Engineer: How does a small binder grip a mostly helical surface where greasy side chains lie among charged ones? It has to cover the former without leaving the latter unpaired. Our target is a glycosyltransferase from Actinomycetota, possibly just one domain, and the binder has 80 residues.

Target sequence: MSPVTLICAPSVRNEIQQALFEQWRNSLGAQGFLVDALGREHYTIDPWGQLAKLMADVDGVVVLGFRQMDIRDGLWRRGTPEAAAVSTVWTSPWMHVEAGMAIASGKPVLVAPERGVAEGVFAAQNWTADVFGASAEHPWSLDVKRWAWVVRDRHSSRLPALNR

Starting binder: MTEFEEYIEKLKEAFKEIVKNGGSLRDFIDKAFDILDELEDSDLTEDEIDKLFDFAWDLSQRARRYQANGGDFEEFLEDF

Computed backbone of the complex, before any changes:
């Protein structure tokens, strides 16, 4: 039985992001993964229960942190002594929620920000042993291969060895 | 000996050393990634790098299957 991976990505994507999303799907599929993606099922009336169940059922999760919000004159931590002006790019807030749910599921998680996205779960200093980092622009880099190997290894450990 | 063959031997020797020191297959996976991380600075082609990943994976799965069938890792190592 092939390992199953879930791709989490913003639902609204520009042409470059859509092409990257398809490259991720195609690259993982070419490597023998069954690829599932959050789509219309995620936007149902009961999305949190369905998402938690889906994450419990897959073998690994990829979170694509596509650029979604340009912040030109932001004020970080407004009204505190740590307030700071920011000019940066964020992904959708939902990517952090979905990444957090995936991490909590205990599955190997690959977070792959687009260039410039470096906050929250996409900040490399927040990555742990089961949270791998890559770039959204490189769907089959060495970092992705490391994540894929851990997914395949854990999938094999749950099942009798696949003698092919 | 080519650079590719040197990495093959590095992976084999890492596996042998971990088994002899009482380590696990998961210890091998961690060590294998340390070795394979060096490939970003290598002269190897992408195809050769993919083959090294495949070799390390195949080695770990052969060892897992051998162990699951009641085999002895010392006997498994003699085929190297």
């Amino acid at each position: 039985m092939s390992p199953v991976t879930l791709i989490c990505a913003p639902s609204v994507r520009n042409e470059i992001q859509q092409a990257l999303f398809e490259q991720w799907r195609n690259s993982l599929g070419a490597q023998g993964f069954l690829v599932d993606a959050l789509g219309r099922e995620h936007y149902t009336i009961d999305p949190w229960g369905q998402l938690a169940k889906l994450m419990a059922d897959v073998d690994g999760v990829v979170v694509l942190g596509f650029r979604q919000m340009d912040i030109r004159d932001g004020l970080w931590r407004r009204g505190t002594p740590e307030a700071a002006a920011v000019s940066t790019v964020w992904t959708s807030p939902w990517m952090h929620v979905e990444a957090g749910m995936a991490i909590a599921s205990g599955k190997p998680v690959l977070v792959a920000p687009e260039r410039g996205v470096a906050e929250g779960v996409f900040a490399a200093q927040n990555w742990t042993a089961d949270v791998f980092g890559a770039s959204a622009e490189h769907p089959w880099s060495l970092d992705v291969k490391r994540w894929a190997w851990v997914v395949r290894d854990r999938h094999s450990s749950r099942l009798p060895a696949l003698n092919r | 000996m080519t650079e590719f063959e040197e990495y093959i031997e590095k992976l084999k020797e890492a596996f042998k050393e971990i088994v002899k020191n009482g380590g696990s297959l998961r210890d091998f996976i961690d060590k294998a990634f340390d070795i394979l991380d060096e490939l970003e600075d290598s002269d190897l082609t992408e195809d050769e790098i993919d083959k090294l990943f495949d070799f390390a994976w195949d080695l770990s799965q052969r060892a897992r299957r051998y162990q699951a069938n009641g085999g002895d890792f010392e006997e498994f190592l003699e085929d190297f």

Analyst: Every structure and outcome here is computed, with each substitution judged from a modelled complex rather than measured. The starting binder has no reliable placement on the target.

Engineer: It is our working design, against which a step is compared. What does Asp30 to Asn, in the binder's second helix, do?

Analyst: It is predicted to be neutral. Removing the charge leaves the binder without a settled position, so we keep Asp30.

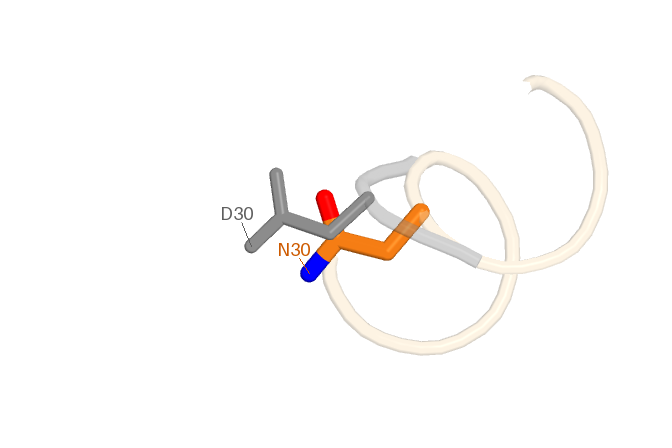
Asp30 to Asn, with no target residue near enough to draw; close-ups show old side chains in gray, new ones in orange and target residues in blue. Each close-up shows one of several predicted models, with close polar atoms joined by dashes; some don't hold up in repeat predictions, and the text doesn't count them.

Engineer: And Trp57 to Phe, in the third helix?

Analyst: That is predicted to boost binding greatly. A defined complex appears, with Phe57 resting against the target's Trp149, Arg152 and Asp153. The smaller ring presumably fits where the bulkier indole cannot. This becomes the working design.

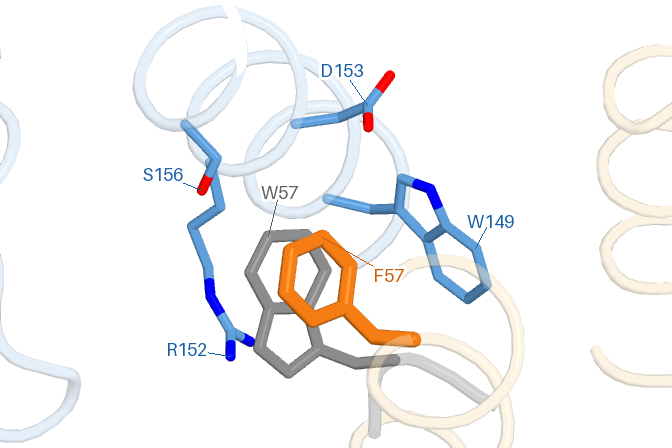
Trp57 to Phe, with target Trp149, Arg152, Asp153 and Ser156.

Engineer: What about Asp37 to Ala in the second helix, with Asp54 to Glu in the third?

Analyst: The pair ranks lower and is dropped. Asp37 forms a salt bridge with target Arg146, whereas alanine only grazes target Leu142. Glu54 preserves the bridge to target Arg152. The lost charge pair is the likelier cause, though this step cannot separate the substitutions.

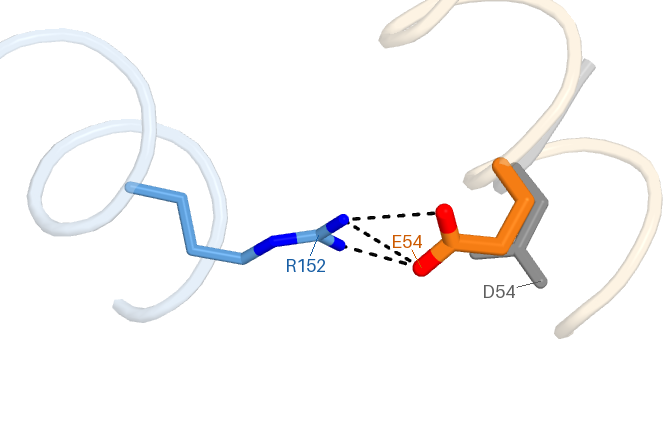
Asp54 to Glu, with target Arg152.

Engineer: Suppose Asp54 to Glu comes with Ala68 to Arg, late in the third helix.

Analyst: Together they are predicted to be harmless, but offer no gain to keep. Glu54 again pairs with target Arg152, suggesting that either acid can reach it. Ala68 brushes target Arg164, while Arg68 merely skims target Ser157 and Pro160.

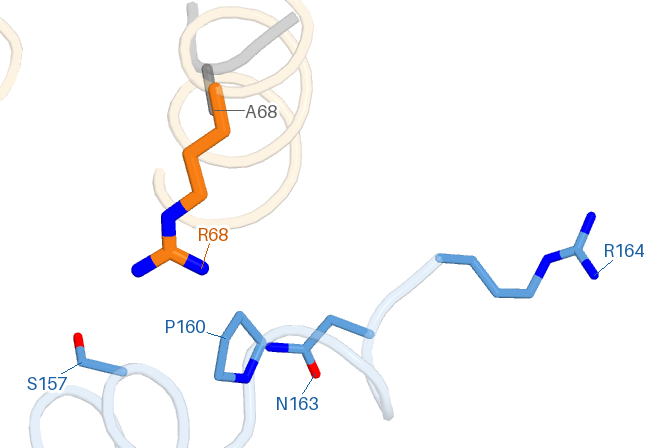
Ala68 to Arg, with target Ser157, Pro160, Asn163 and Arg164.

Engineer: And Ala68 to Arg alone?

Analyst: It is predicted to bind worse, so Ala68 stays. The arginine makes only glancing contact with target Ser156 and Ser157, while binder Phe53 loses its packing on target Arg146, and binder Arg65 on target Arg164. Why adding Glu54 offsets this is unclear from the contacts.

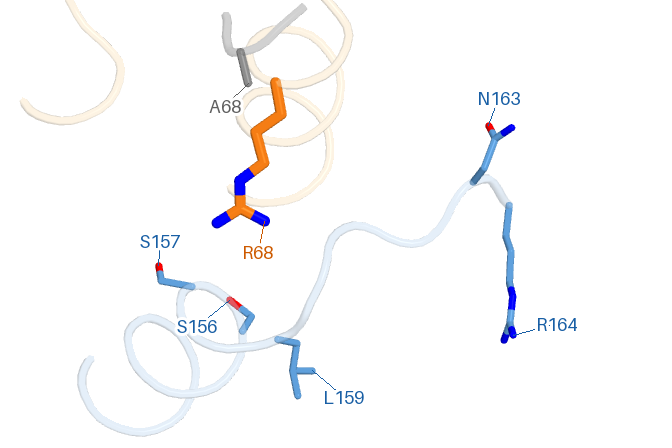
Ala68 to Arg, with target Ser156, Ser157, Leu159, Asn163 and Arg164.

Engineer: How does Asp50 to Asn, in the third helix, fare?

Analyst: It ranks far lower. Asp50 hydrogen-bonds to target Trp140 and forms a salt bridge with target Lys145, but Asn50 just leans on that lysine. Binder Glu46 and Ile49 also lose their hold on Lys145, and binder Glu40 leaves target Leu142. Since the amide is nearly the same size, the charge seems to anchor this region. We retain Asp50.

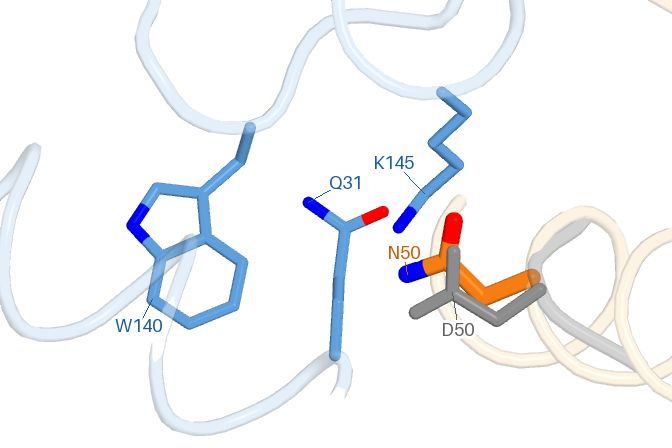
Asp50 to Asn, with target Gln31, Trp140 and Lys145.

Engineer: What happens with Phe57 to Asn?

Analyst: It is predicted to be strongly deleterious. The binder no longer docks convincingly, probably because a short polar group cannot replace the ring's broad contact with target Trp149, Arg152 and Asp153. Phe57 stays.

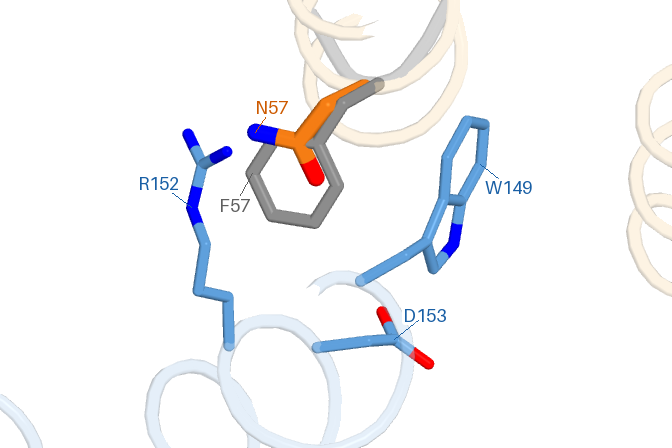
Phe57 to Asn, laid onto the earlier design's pose, with target Trp149, Arg152 and Asp153.

Engineer: And Asn69 to Val, at the end of the third helix?

Analyst: That is predicted to diminish binding sharply, and is discarded. Asn69 hardly reaches target Arg164, yet with valine the placement becomes unreliable. Contacts don't explain this. Valine's branched side chain may suit the backbone poorly where the helix ends.

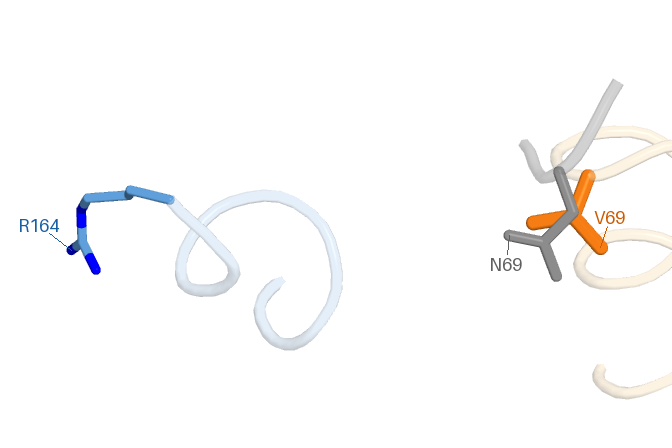
Asn69 to Val, with target Arg164.

Engineer: What does Ala32 to Ile do in the second helix?

Analyst: It ranks lower, so we keep alanine. Ile32 presses on target Trp149, which Ala32 only brushes, and binder Phe53 and Ser60 gain contact with it too. However, binder Ala56 loses Trp149, and binder Phe33 loses target Arg146. The extra bulk may displace useful packing nearby.

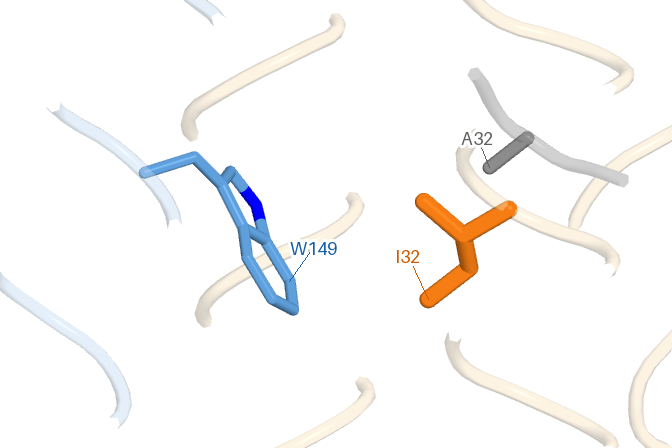
Ala32 to Ile, with target Trp149.

Engineer: How about Asp37 to Tyr with Phe57 to Tyr?

Analyst: This variant is predicted to bind worse. Tyr37 trades the bridge to target Arg146 for contact with target Leu142 and a hydrogen bond to target Asp143. Tyr57 hydrogen-bonds to target Arg152 but leaves Asp153. The binder shifts, so its Arg26 reaches target Ala129, Asp130 and Val150, while its Glu46 and Ile49 release target Lys145 and its Asp50 releases Trp140. The new contacts apparently don't compensate, and neither substitution is kept.

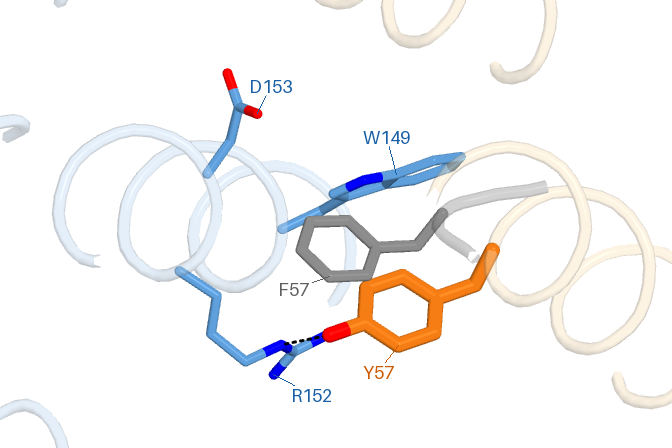
Phe57 to Tyr, with target Trp149, Arg152 and Asp153.

Engineer: What of Lys31 to Ser in the second helix, with Ala56 to Gly in the third?

Analyst: They are predicted to be beneficial, and both join the working design. Position 31 has no lasting target contact either way. Gly56 touches target Trp149 less than alanine does, but binder Ala32, Leu36 and Phe53 now pack against that ring, although binder Arg65 loosens from target Arg164. Removing the methyl may let Trp149 settle between the helices, but neither substitution is tested alone.

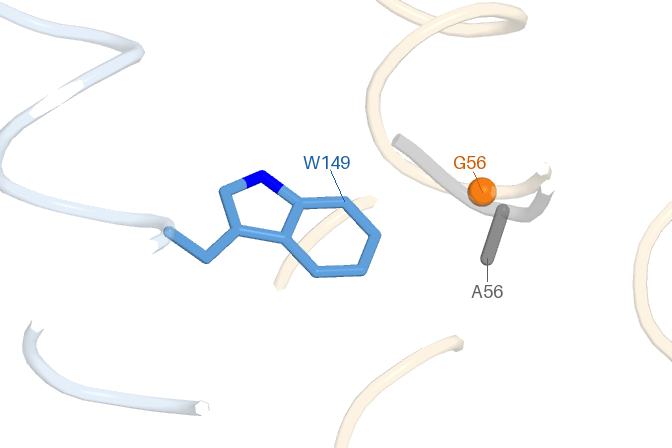
Ala56 to Gly, with target Trp149.

Engineer: And Arg65 to Gln, in the third helix?

Analyst: Its rank is essentially unchanged. Arg65 only skims target Ala161 and Arg164, and glutamine makes no consistent contact, so little seems at stake. Arg65 remains.

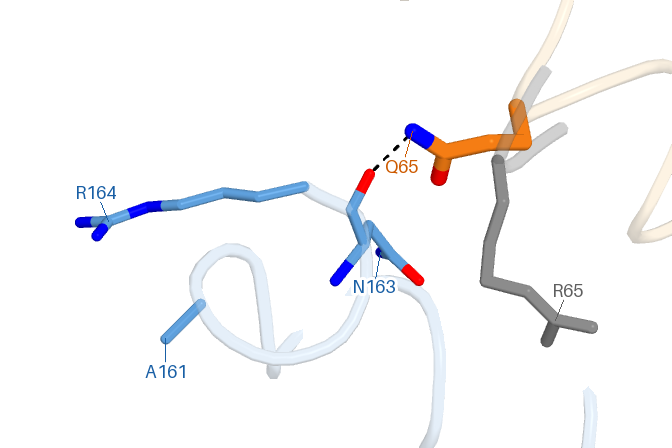
Arg65 to Gln, with target Ala161, Asn163 and Arg164.

Engineer: What does Phe57 to Tyr do by itself?

Analyst: It is predicted to be neutral, so Phe57 stays. The ring still covers target Trp149, Arg152 and Asp153. Tyr57 adds a hydrogen bond to the backbone of Arg152, and binder Arg64 adds one to that of Asp153, without evident benefit. This casts suspicion on Tyr37 in the earlier pair, though the working design has changed since.

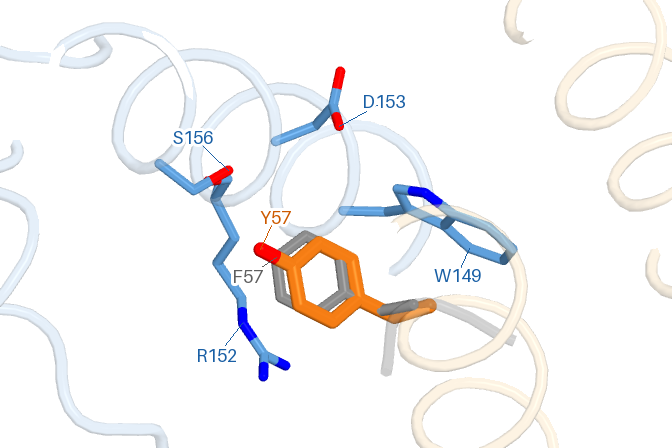
Phe57 to Tyr, with target Trp149, Arg152, Asp153 and Ser156.

Engineer: And Ile29 to Gln, in the second helix?

Analyst: That is predicted to be helpful, and we carry it forward. Ile29 packs against target Trp149, whereas Gln29 lightly touches Trp149, Val150 and Asp153. Binder Phe53 also loses Trp149, so the contacts offer no clear explanation. A flexible polar side chain may suit this partly charged edge better.

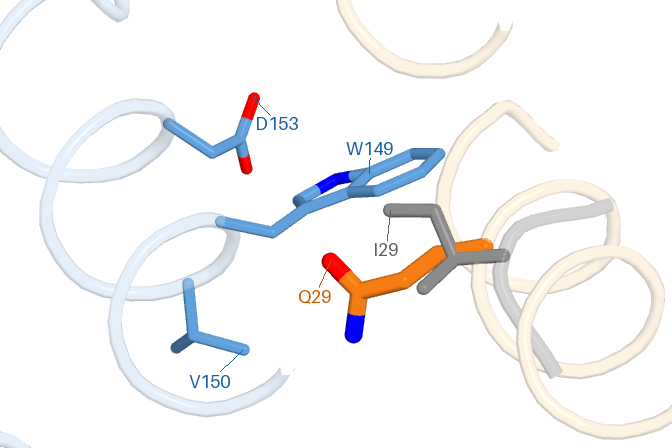
Ile29 to Gln, with target Trp149, Val150 and Asp153.

Engineer: What about Ile49 to Phe with Asp50 to Trp, both in the third helix?

Analyst: They rank far lower and are dropped. Ile49's packing on target Lys145 and Asp50's bonds to Lys145 and Trp140 give way to an uncertain placement. Losing the acid again is a plausible cause, but either large ring could also crowd the site.

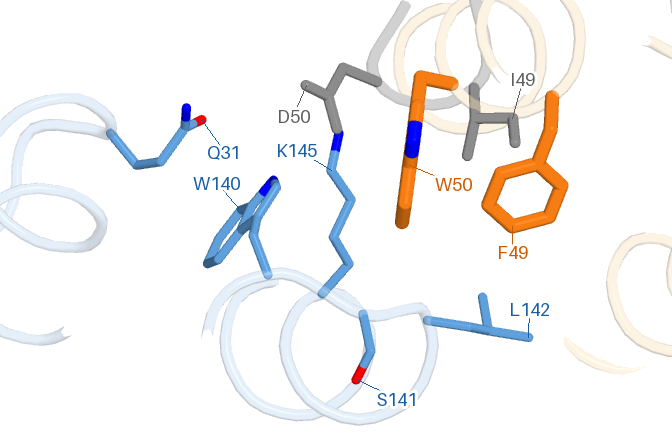
Ile49 to Phe and Asp50 to Trp, with target Gln31, Trp140, Ser141, Leu142 and Lys145.

Engineer: And Phe53 to Glu, a turn along that helix?

Analyst: It is predicted to be very harmful, so Phe53 stays. The ring lies against target Leu142, Lys145 and Arg146, and with glutamate no dependable complex forms. Despite their positive tips, lysine and arginine have long hydrocarbon stems, which here seem to need nonpolar cover.

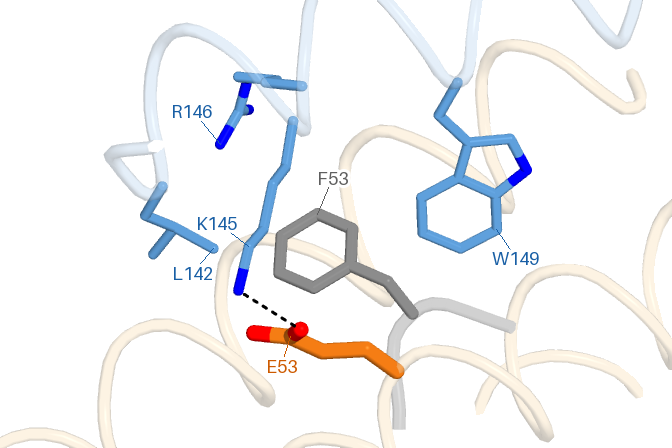
Phe53 to Glu, with target Leu142, Lys145, Arg146 and Trp149.

Engineer: Which design comes out best overall?

Analyst: The one carrying Ile29 to Gln, Lys31 to Ser, Ala56 to Gly and Trp57 to Phe. It ranks far higher than the start and has a confidently modelled interface.

Final binder: MTEFEEYIEKLKEAFKEIVKNGGSLRDFQDSAFDILDELEDSDLTEDEIDKLFDFGFDLSQRARRYQANGGDFEEFLEDF

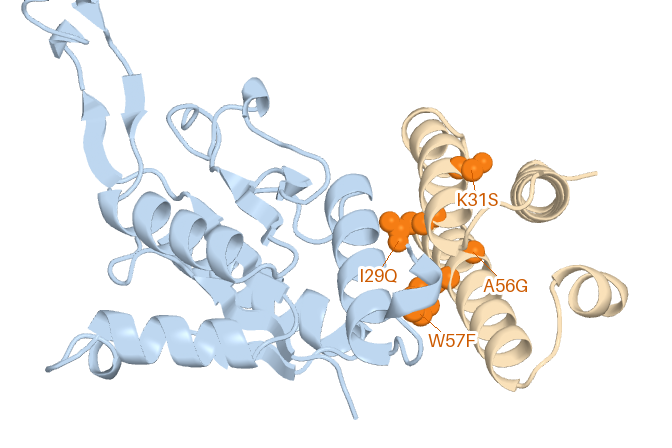
The whole final complex, with the target pale blue, the binder pale orange and side chains differing from the start as orange spheres.

Engineer: So what does this target want from a binder?

Analyst: The predictions favor a nonpolar center. Binder Phe28, Ala32, Phe33 and Leu36 surround target Trp149, with Phe or Tyr at 57 and small residues at 32 and probably 56. Binder Phe53 and Ile49 lie along target Lys145, and binder Phe53, Leu39 and Glu40 cover target Leu142.

Around that center, they favor matched charges: binder Glu46 and Asp50 for target Lys145, Asp37 for target Arg146, either acid at 54 for target Arg152, and Arg64 for target Asp153. Polar residues suit the edge, with binder Gln61 bonding to target Asp153 and Ser156, and Gln preferred to Ile at 29.

They disfavor losing the acid at 50 or, less certainly, 37. Also best avoided are Glu at 53, Trp or Asn at 57, Ile at 32, Val at 69, and Arg at 68 on its own.